# Side-chain replacements in a minibinder against TrbC

The target was the TrbC protein from Enterobacterales.

Target sequence: MRQNPLSADDARFIGELKQRQRENLQDKPTHGALYFVSFAIPQAGLKRMLTEARRYDIPATLRGMVNNDMKTTATAVMALVQDGSASGVAIDPTRFREYGITSVPSLVVYCEASHDVIRGNIHLKQALEKVVEKGECRDEAQQLLNKGEAR

Starting binder sequence: MTYQQKIILVLQLFDVVLFNDVSDKNMEDFAEFLGLVPLDALVEIIIAKYSDEDVKKMLDKLARFLKRNDNEQIIEFYKVLKKYYEERNQ

Folding the sequences together gives this model.
């Protein structure tokens, strides 16, 4: 299949995606956060949750497929893409197992020696604030809060 | 959908195939979405985004599907992805 010439905006978009490198290394970030959601959350709520995650630069992870059906899943993803909500989202159930996540939404904040899990349908700002107050990874939670407030 | 939205959609569906056990029917449906975007552009992004381990895992899944099925879009995707993967790992 031969490509048509790209618009300047499309070429920049592709170039930016290529500049984000995933190194084939065993190194994982020692500090960060993950936000866990699923397509079982009604779309309006899911969209709000993903928008909040982007504000704080927190990657979001969806549990898996909708009804084990590719076309139904694609329809759900398409709705997020069209609203601009799909950026920074992965469909990766292995992260759920890694942190033992059994309910959504859940926030994990991790640091070198530990992690904190905040479960429940609360706004991400409030979840991060709970980690700052009571968590093992409070410095990371504070940095994420500062980043989101600067926006 | 814009070109950028099609790319994002197909990359999200790539995640589904990579990280989940998908049926042959689901793989055939995925192949239809591969037709939304130029394969070379998509593969260049995949190579930049995913580890060698993940790309190899996808290549293995595609190869297993192709042992059981004759799908032109998956054949072409496999060939292009394998070409870029091997060029990266020289």
């Amino acid at each position: 299949m031969r490509q048509n010439p790209l618009s300047a905006d499309d070429a920049r978009f592709i170039g930016e995606l290529k500049q984000r490198q995933r190194e084939n290394l065993q190194d994982k970030p020692t500090h960060g956060a993950l936000y866990f959601v699923s397509f079982a959350i009604p779309q309006a709520g899911l969209k709000r949750m993903l928008t909040e995650a982007r504000r704080y630069d927190i990657p979001a992870t969806l549990r898996g497929m909708v009804n084990n059906d590719m076309k139904t899943t694609a329809t759900a993803v398409m709705a997020l893409v069209q609203d601009g909500s799909a950026s920074g989202v992965a469909i990766d159930p292995t992260r759920f197992r890694e942190y033992g996540i059994t309910s959504v939404p859940s926030l994990v904040v991790y640091c070198e020696a530990s992690h904190d899990v905040i479960r429940g349908n609360i706004h991400l700002k409030q979840a991060l604030e709970k980690v700052v107050e009571k968590g093992e990874c409070r410095d990371e939670a504070q940095q994420l809060l500062n980043k989101g407030e600067a926006r | 959908m814009t070109y950028q939205q099609k790319i994002i959609l197909v990359l999200q569906l790539f995640d589904v195939v990579l990280f989940n056990d998908v049926s042959d029917k689901n793989m055939e449906d995925f192949a239809e979405f591969l037709g939304l975007v130029p394969l070379d552009a998509l593969v260049e992004i995949i190579i930049a985004k995913y580890s060698d381990e993940d790309v190899k895992k996808m290549l293995d899944k595609l190869a297993r599907f192709l042992k059981r099925n004759d799908n032109e879009q998956i054949i072409e995707f496999y060939k292009v992805l394998k070409k870029y993967y091997e060029e990266r790992n020289q």

All structures were computer models, and every effect on binding was predicted from them rather than measured.

## Q to L at position 12 and F to Y at position 19

Replacing Q with L at position 12 and F with Y at position 19 was predicted to improve binding over the starting design. In the binder's first helix, Q12 had touched target V77 and hydrogen-bonded to the V89 backbone. L12 gave up that bond but lay against target V77, A90 and I91, a nonpolar patch that plausibly suited leucine. Binder Y19 kept the contact with target D92 and also reached P93 and T94. Neither replacement was tested alone, and this mutant became the current lead.

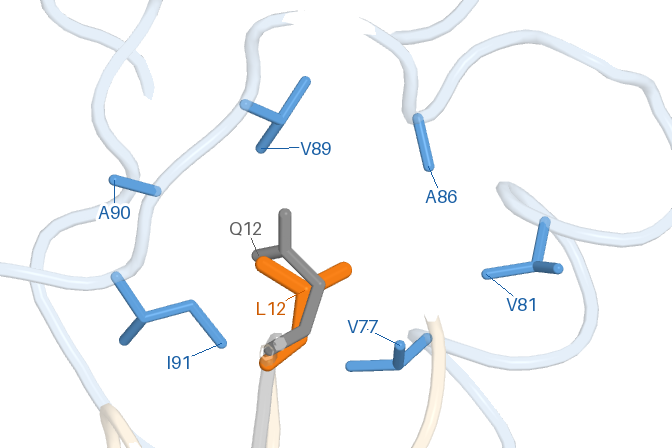
Q to L at binder position 12, with the old side chain in gray, the new one in orange and target residues, including V77, V89, A90 and I91, in blue. Only one of the repeated predictions is pictured each time, with dashes for its possible hydrogen bonds; a bond that most other predictions lack is treated as absent in the text.

## L to Y at position 13

The mutant with L to Y at position 13 was predicted to bind far worse than the current lead and was discarded. Both side chains reached from the first helix to target M70 and A74, and tyrosine added a hydrogen bond to the A74 backbone. These contacts did not explain the decline, although the larger, more polar ring may have fitted poorly.

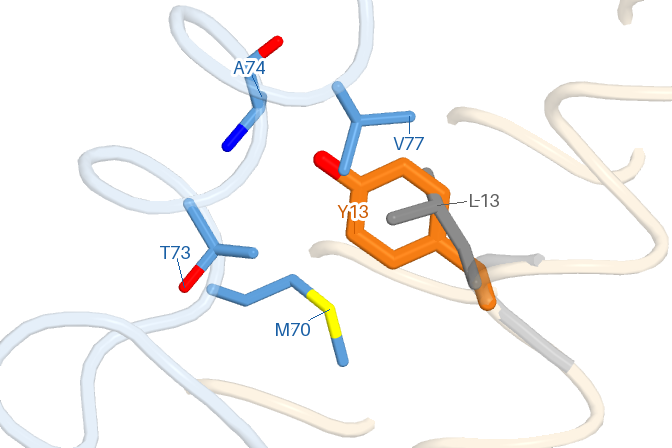
L to Y at binder position 13, beside target M70, T73, A74 and V77.

## G to K at position 35 and I to V at position 46

Predicted binding was about the same after G to K at position 35 and I to V at position 46. In the second helix, binder K35 only grazed target R2, where glycine had made no stable contact. Position 46, in the third helix, did not engage the target with either residue. Both sites probably mattered little to the interface, and neither replacement was kept.

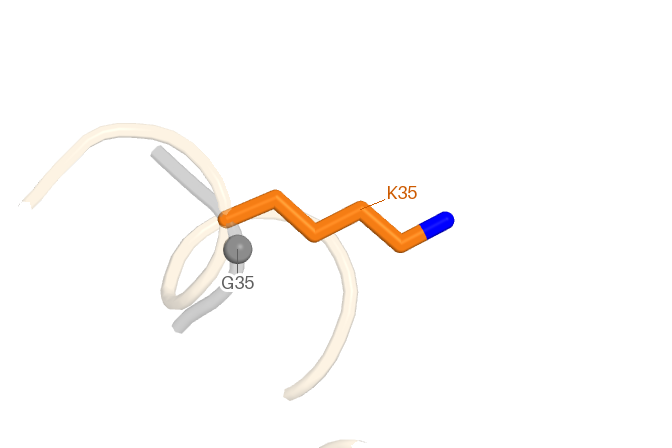
G to K at binder position 35, with no target residue near enough to be shown.

## L to Y at position 9

Changing L to Y at position 9 was expected neither to help nor to hurt appreciably. This first-helix leucine had rested on target V77 and M78. Tyrosine also reached target A74 and V81 and hydrogen-bonded to the A74 backbone, while the salt bridge from binder E32 to target K71 disappeared. The site appeared to accept a ring without rewarding it, and the current lead stood.

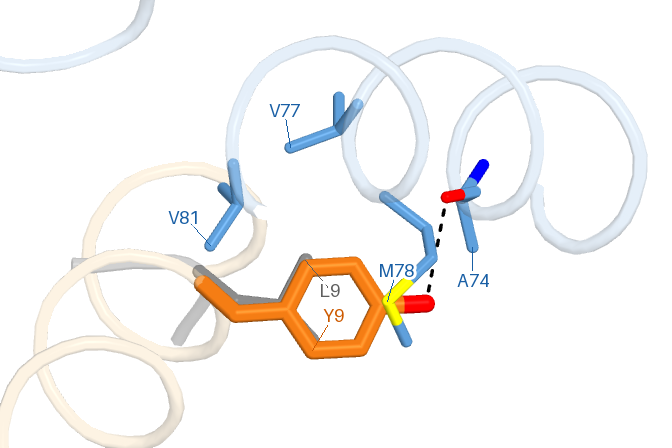
L to Y at binder position 9, near target A74, V77, M78 and V81.

## Q to I at position 4 and D to T at position 29

A mutant combining Q to I at position 4 with D to T at position 29 was predicted to bind about as well as the current lead. In the first helix, binder I4 lost glutamine's hydrogen bond to target D10 but touched D10, F13 and I14. In the second, binder T29 removed both a like-charge approach to target D69 and a salt bridge with target K71. Gains and losses may have cancelled, and the pair was not retained.

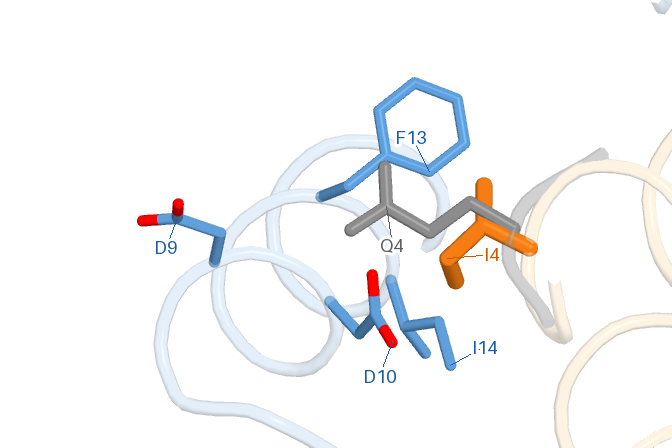
Q to I at binder position 4, with target D9, D10, F13 and I14.

## L to H at position 12

The replacement of L with H at position 12 was expected to hurt binding. Histidine stayed on target V77 but left A90 and I91 for F39, L62 and R63, hydrogen-bonding to the G64 backbone. Binder D15 also lost its bond to the backbone of target I91. The new contacts apparently did not compensate for those lost along the target strand, so leucine remained.

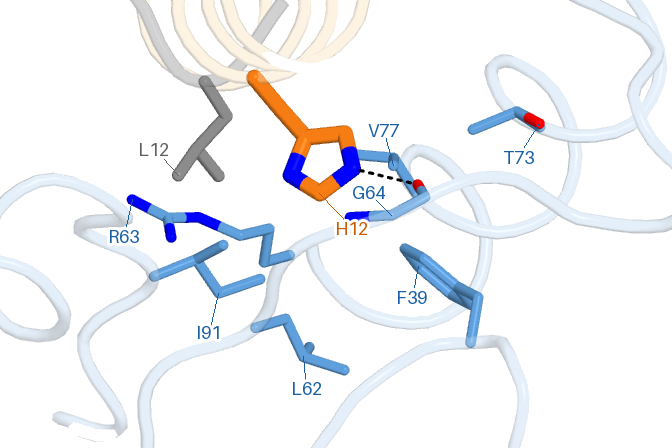
L to H at binder position 12, among target F39, L62, R63, G64, V77 and I91.

## V to L at position 22 and S to D at position 51

With V to L at position 22 and S to D at position 51, the design was predicted to bind better. Both sites lay in binder loops. Valine had only brushed target M65, whereas the longer leucine settled against it, as did binder N20. Binder D51 lost serine's faint contact with target L25. Better coverage of the methionine was a plausible cause, though the replacements were not separated. Both entered the current lead.

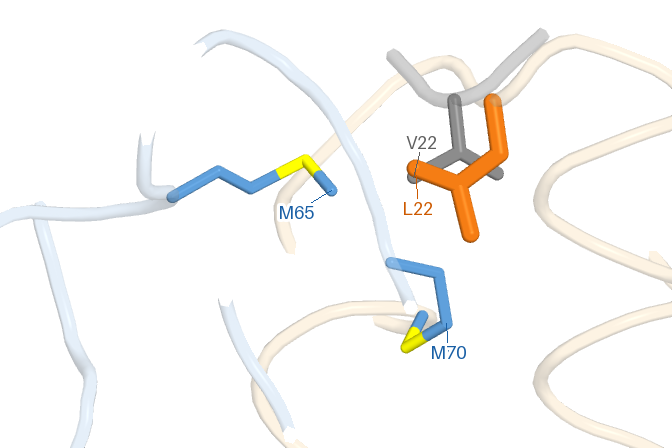
V to L at binder position 22, next to target M65 and M70.

## Q to W at position 4 and I to F at position 45

Little change in binding was predicted for Q to W at position 4 together with I to F at position 45. Tryptophan made no stable target contact, giving up glutamine's bond to D10 and contact with F13. In the third helix, isoleucine had touched target L17 and K18, but phenylalanine kept only L17. The contacts did not show why these losses were tolerated, and the current lead was unchanged.

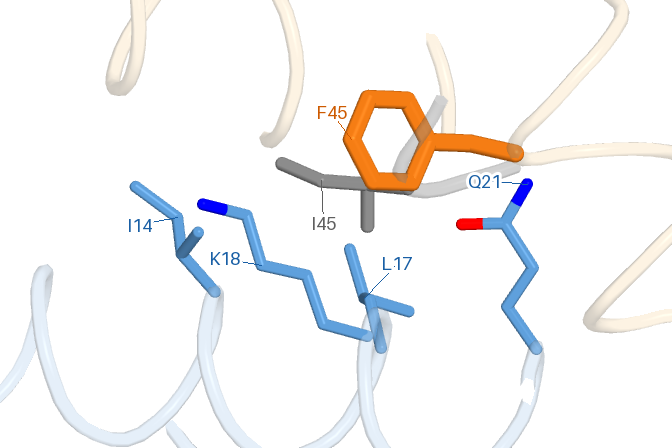
I to F at binder position 45, alongside target I14, L17, K18 and Q21.

## I to L at position 45

Exchanging I for L at position 45 was expected to help, and this mutant became the current lead. Leucine met target L17 and K18 just as isoleucine had, so no new contact accounted for the gain. Leucine branches farther from the backbone and generally suits helices better, which may have eased the fit.

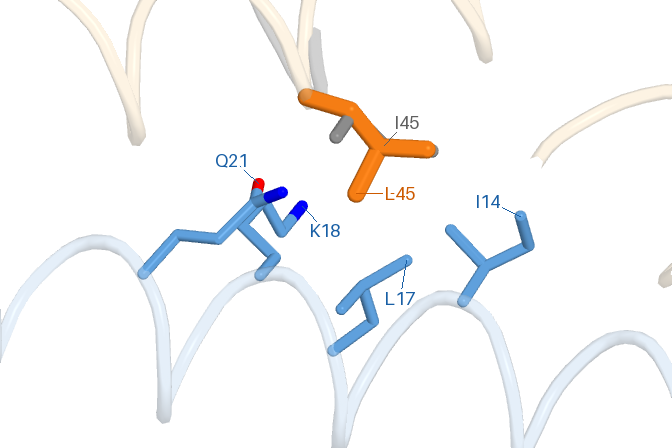
I to L at binder position 45, alongside target I14, L17, K18 and Q21.

## Y to W at position 3 and I to F at position 8

The mutant carrying Y to W at position 3 and I to F at position 8 was predicted to bind worse. Binder W3 added target F13 to tyrosine's contacts with L6, D10 and I14, while binder F8 kept isoleucine's contacts with target F13 and V81. However, binder Q4 lost its bond to target D10, and binder I7 left target F13 and I14. The larger rings may have displaced their first-helix neighbors, and neither was kept.

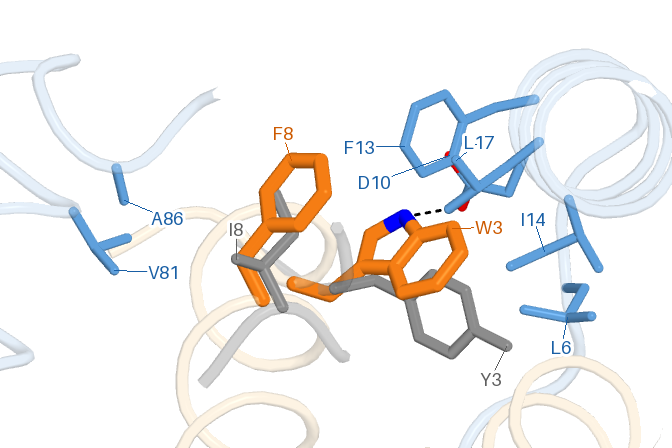
Y to W at binder position 3 and I to F at position 8, with target L6, D10, F13, I14 and V81.

## D to K at position 15

Worse binding was predicted for D to K at position 15, in the first helix. Lysine still touched target I91 but lost aspartate's hydrogen bond to its backbone, and binder L12 lost contact with target A90. Unlike aspartate, a lysine side chain cannot accept a bond from a backbone amide, which may explain the result. Aspartate was retained.

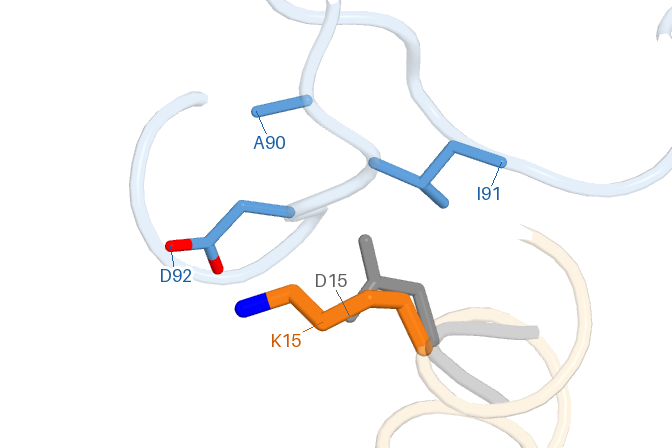
D to K at binder position 15, beside target A90, I91 and D92.

## F to K at position 33 and E to L at position 76

Together, F to K at position 33 and E to L at position 76 were expected to hurt greatly. In the second helix, phenylalanine had covered target A74, whereas lysine only skimmed A74 and M78. Binder D15 also left target I91 and formed a salt bridge with target R63. Binder position 76, in the fifth helix, had no lasting target contact in either form. Losing the nonpolar ring was a plausible cause, but an effect of L76 on the binder's fold could not be excluded. The mutant was dropped.

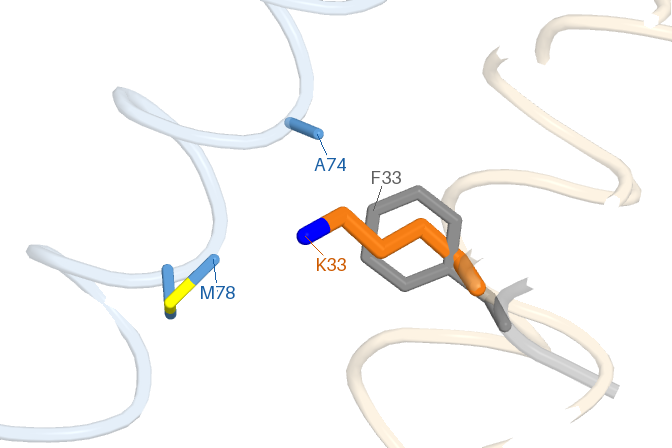
F to K at binder position 33, near target A74 and M78.

## L to Y at position 13 in the updated lead

Tried again in the current lead, L to Y at position 13 was predicted to make binding far worse. Tyrosine kept leucine's contacts with target M70 and A74, added V77 and bonded to the A74 backbone, while binder A48 lost target K18. The repeated result suggested that tyrosine fitted poorly despite its extra contacts, and leucine stayed.

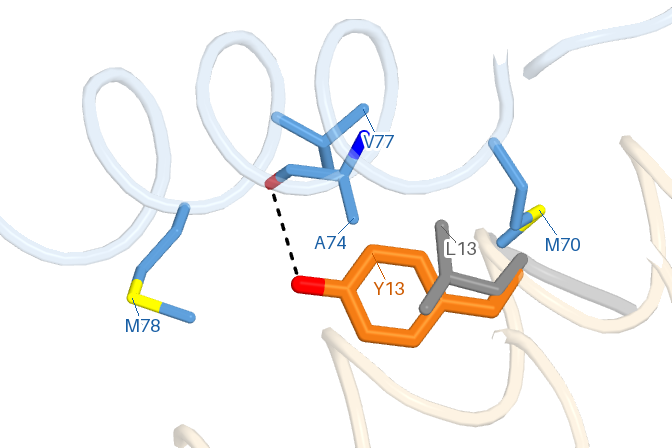
L to Y at binder position 13, with target M70, A74, V77 and M78.

## L to E at position 12

The mutant with L to E at position 12 was predicted to bind far worse and was set aside. Leucine had spanned target V77, V89, A90 and I91, but glutamate held only V77. Binder D15 again switched from target I91 to R63. Placing a charge in this nonpolar patch was probably costly.

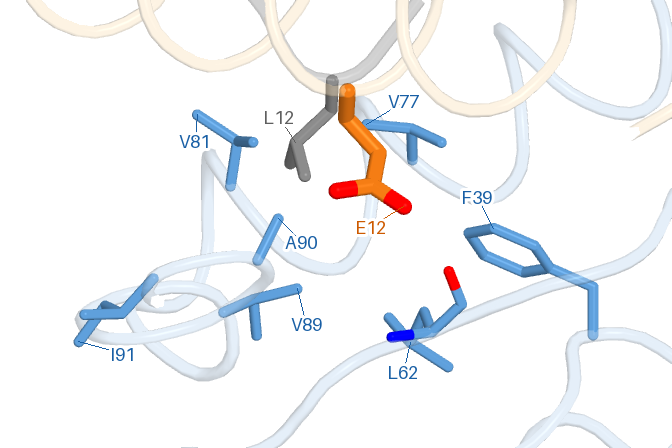
L to E at binder position 12, among target V77, V89, A90 and I91.

## D to V at position 15 and G to E at position 35

Combining D to V at position 15 with G to E at position 35 was expected to hurt binding severely. Valine touched target I91 without aspartate's backbone bond, and binder L12 and V16 lost target A90 and M70, respectively. Binder E35 lacked glycine's marginal contact with target M1. The missing bond echoed the lysine mutant at position 15, although glutamate may have contributed. Neither replacement was kept.

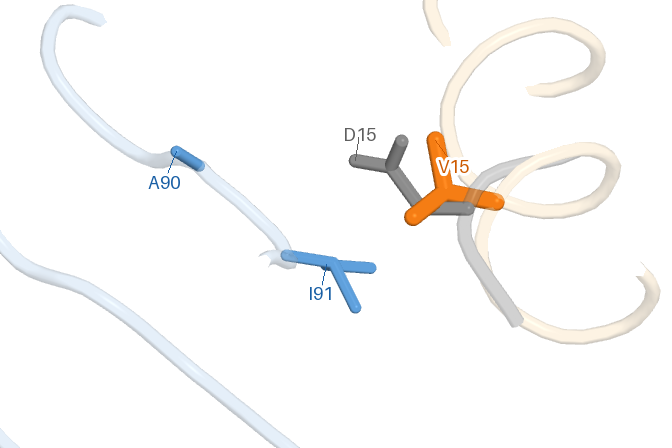
D to V at binder position 15, next to target A90 and I91.

## The combined replacements

The best design carried Q to L at position 12, F to Y at position 19, V to L at position 22, I to L at position 45 and S to D at position 51. It was predicted to bind far better than the starting design, and its interface was modelled with confidence.

Final binder sequence: MTYQQKIILVLLLFDVVLYNDLSDKNMEDFAEFLGLVPLDALVELIIAKYDDEDVKKMLDKLARFLKRNDNEQIIEFYKVLKKYYEERNQ

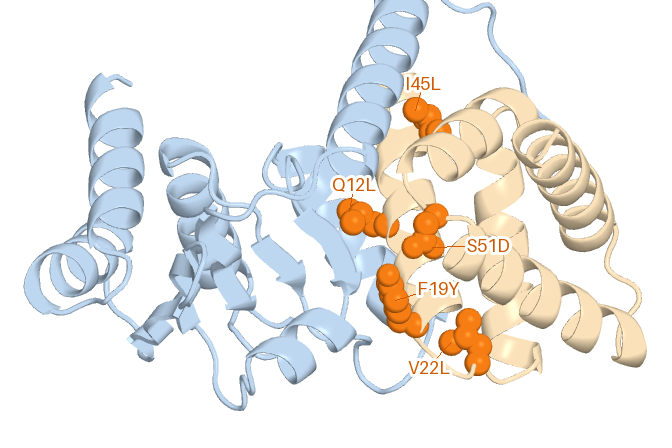
The final complex, with the target in pale blue, the binder in pale orange and side chains that differ from the start as orange spheres.

The predictions favored a largely nonpolar first helix, with binder L12 against target V77 and the V89 to I91 strand, and binder L13 against target M70 and A74. Beside them, they favored aspartate at position 15, bonded to the backbone of target I91. Leucine was also preferred at binder position 45, facing target L17 and K18. Support for binder Y19 near target D92 to T94, binder L22 on target M65 and binder F33 on target A74 came only from paired replacements.

The predictions disfavored histidine or glutamate at binder position 12, tyrosine at 13 and lysine at 15, as well as the pairs that put valine at 15, lysine at 33 or larger rings at 3 and 8. Overall, TrbC appeared to reward well-fitted nonpolar side chains and a preserved bond to its I91 backbone, while extra bulk or additional contacts did not reliably improve predicted binding.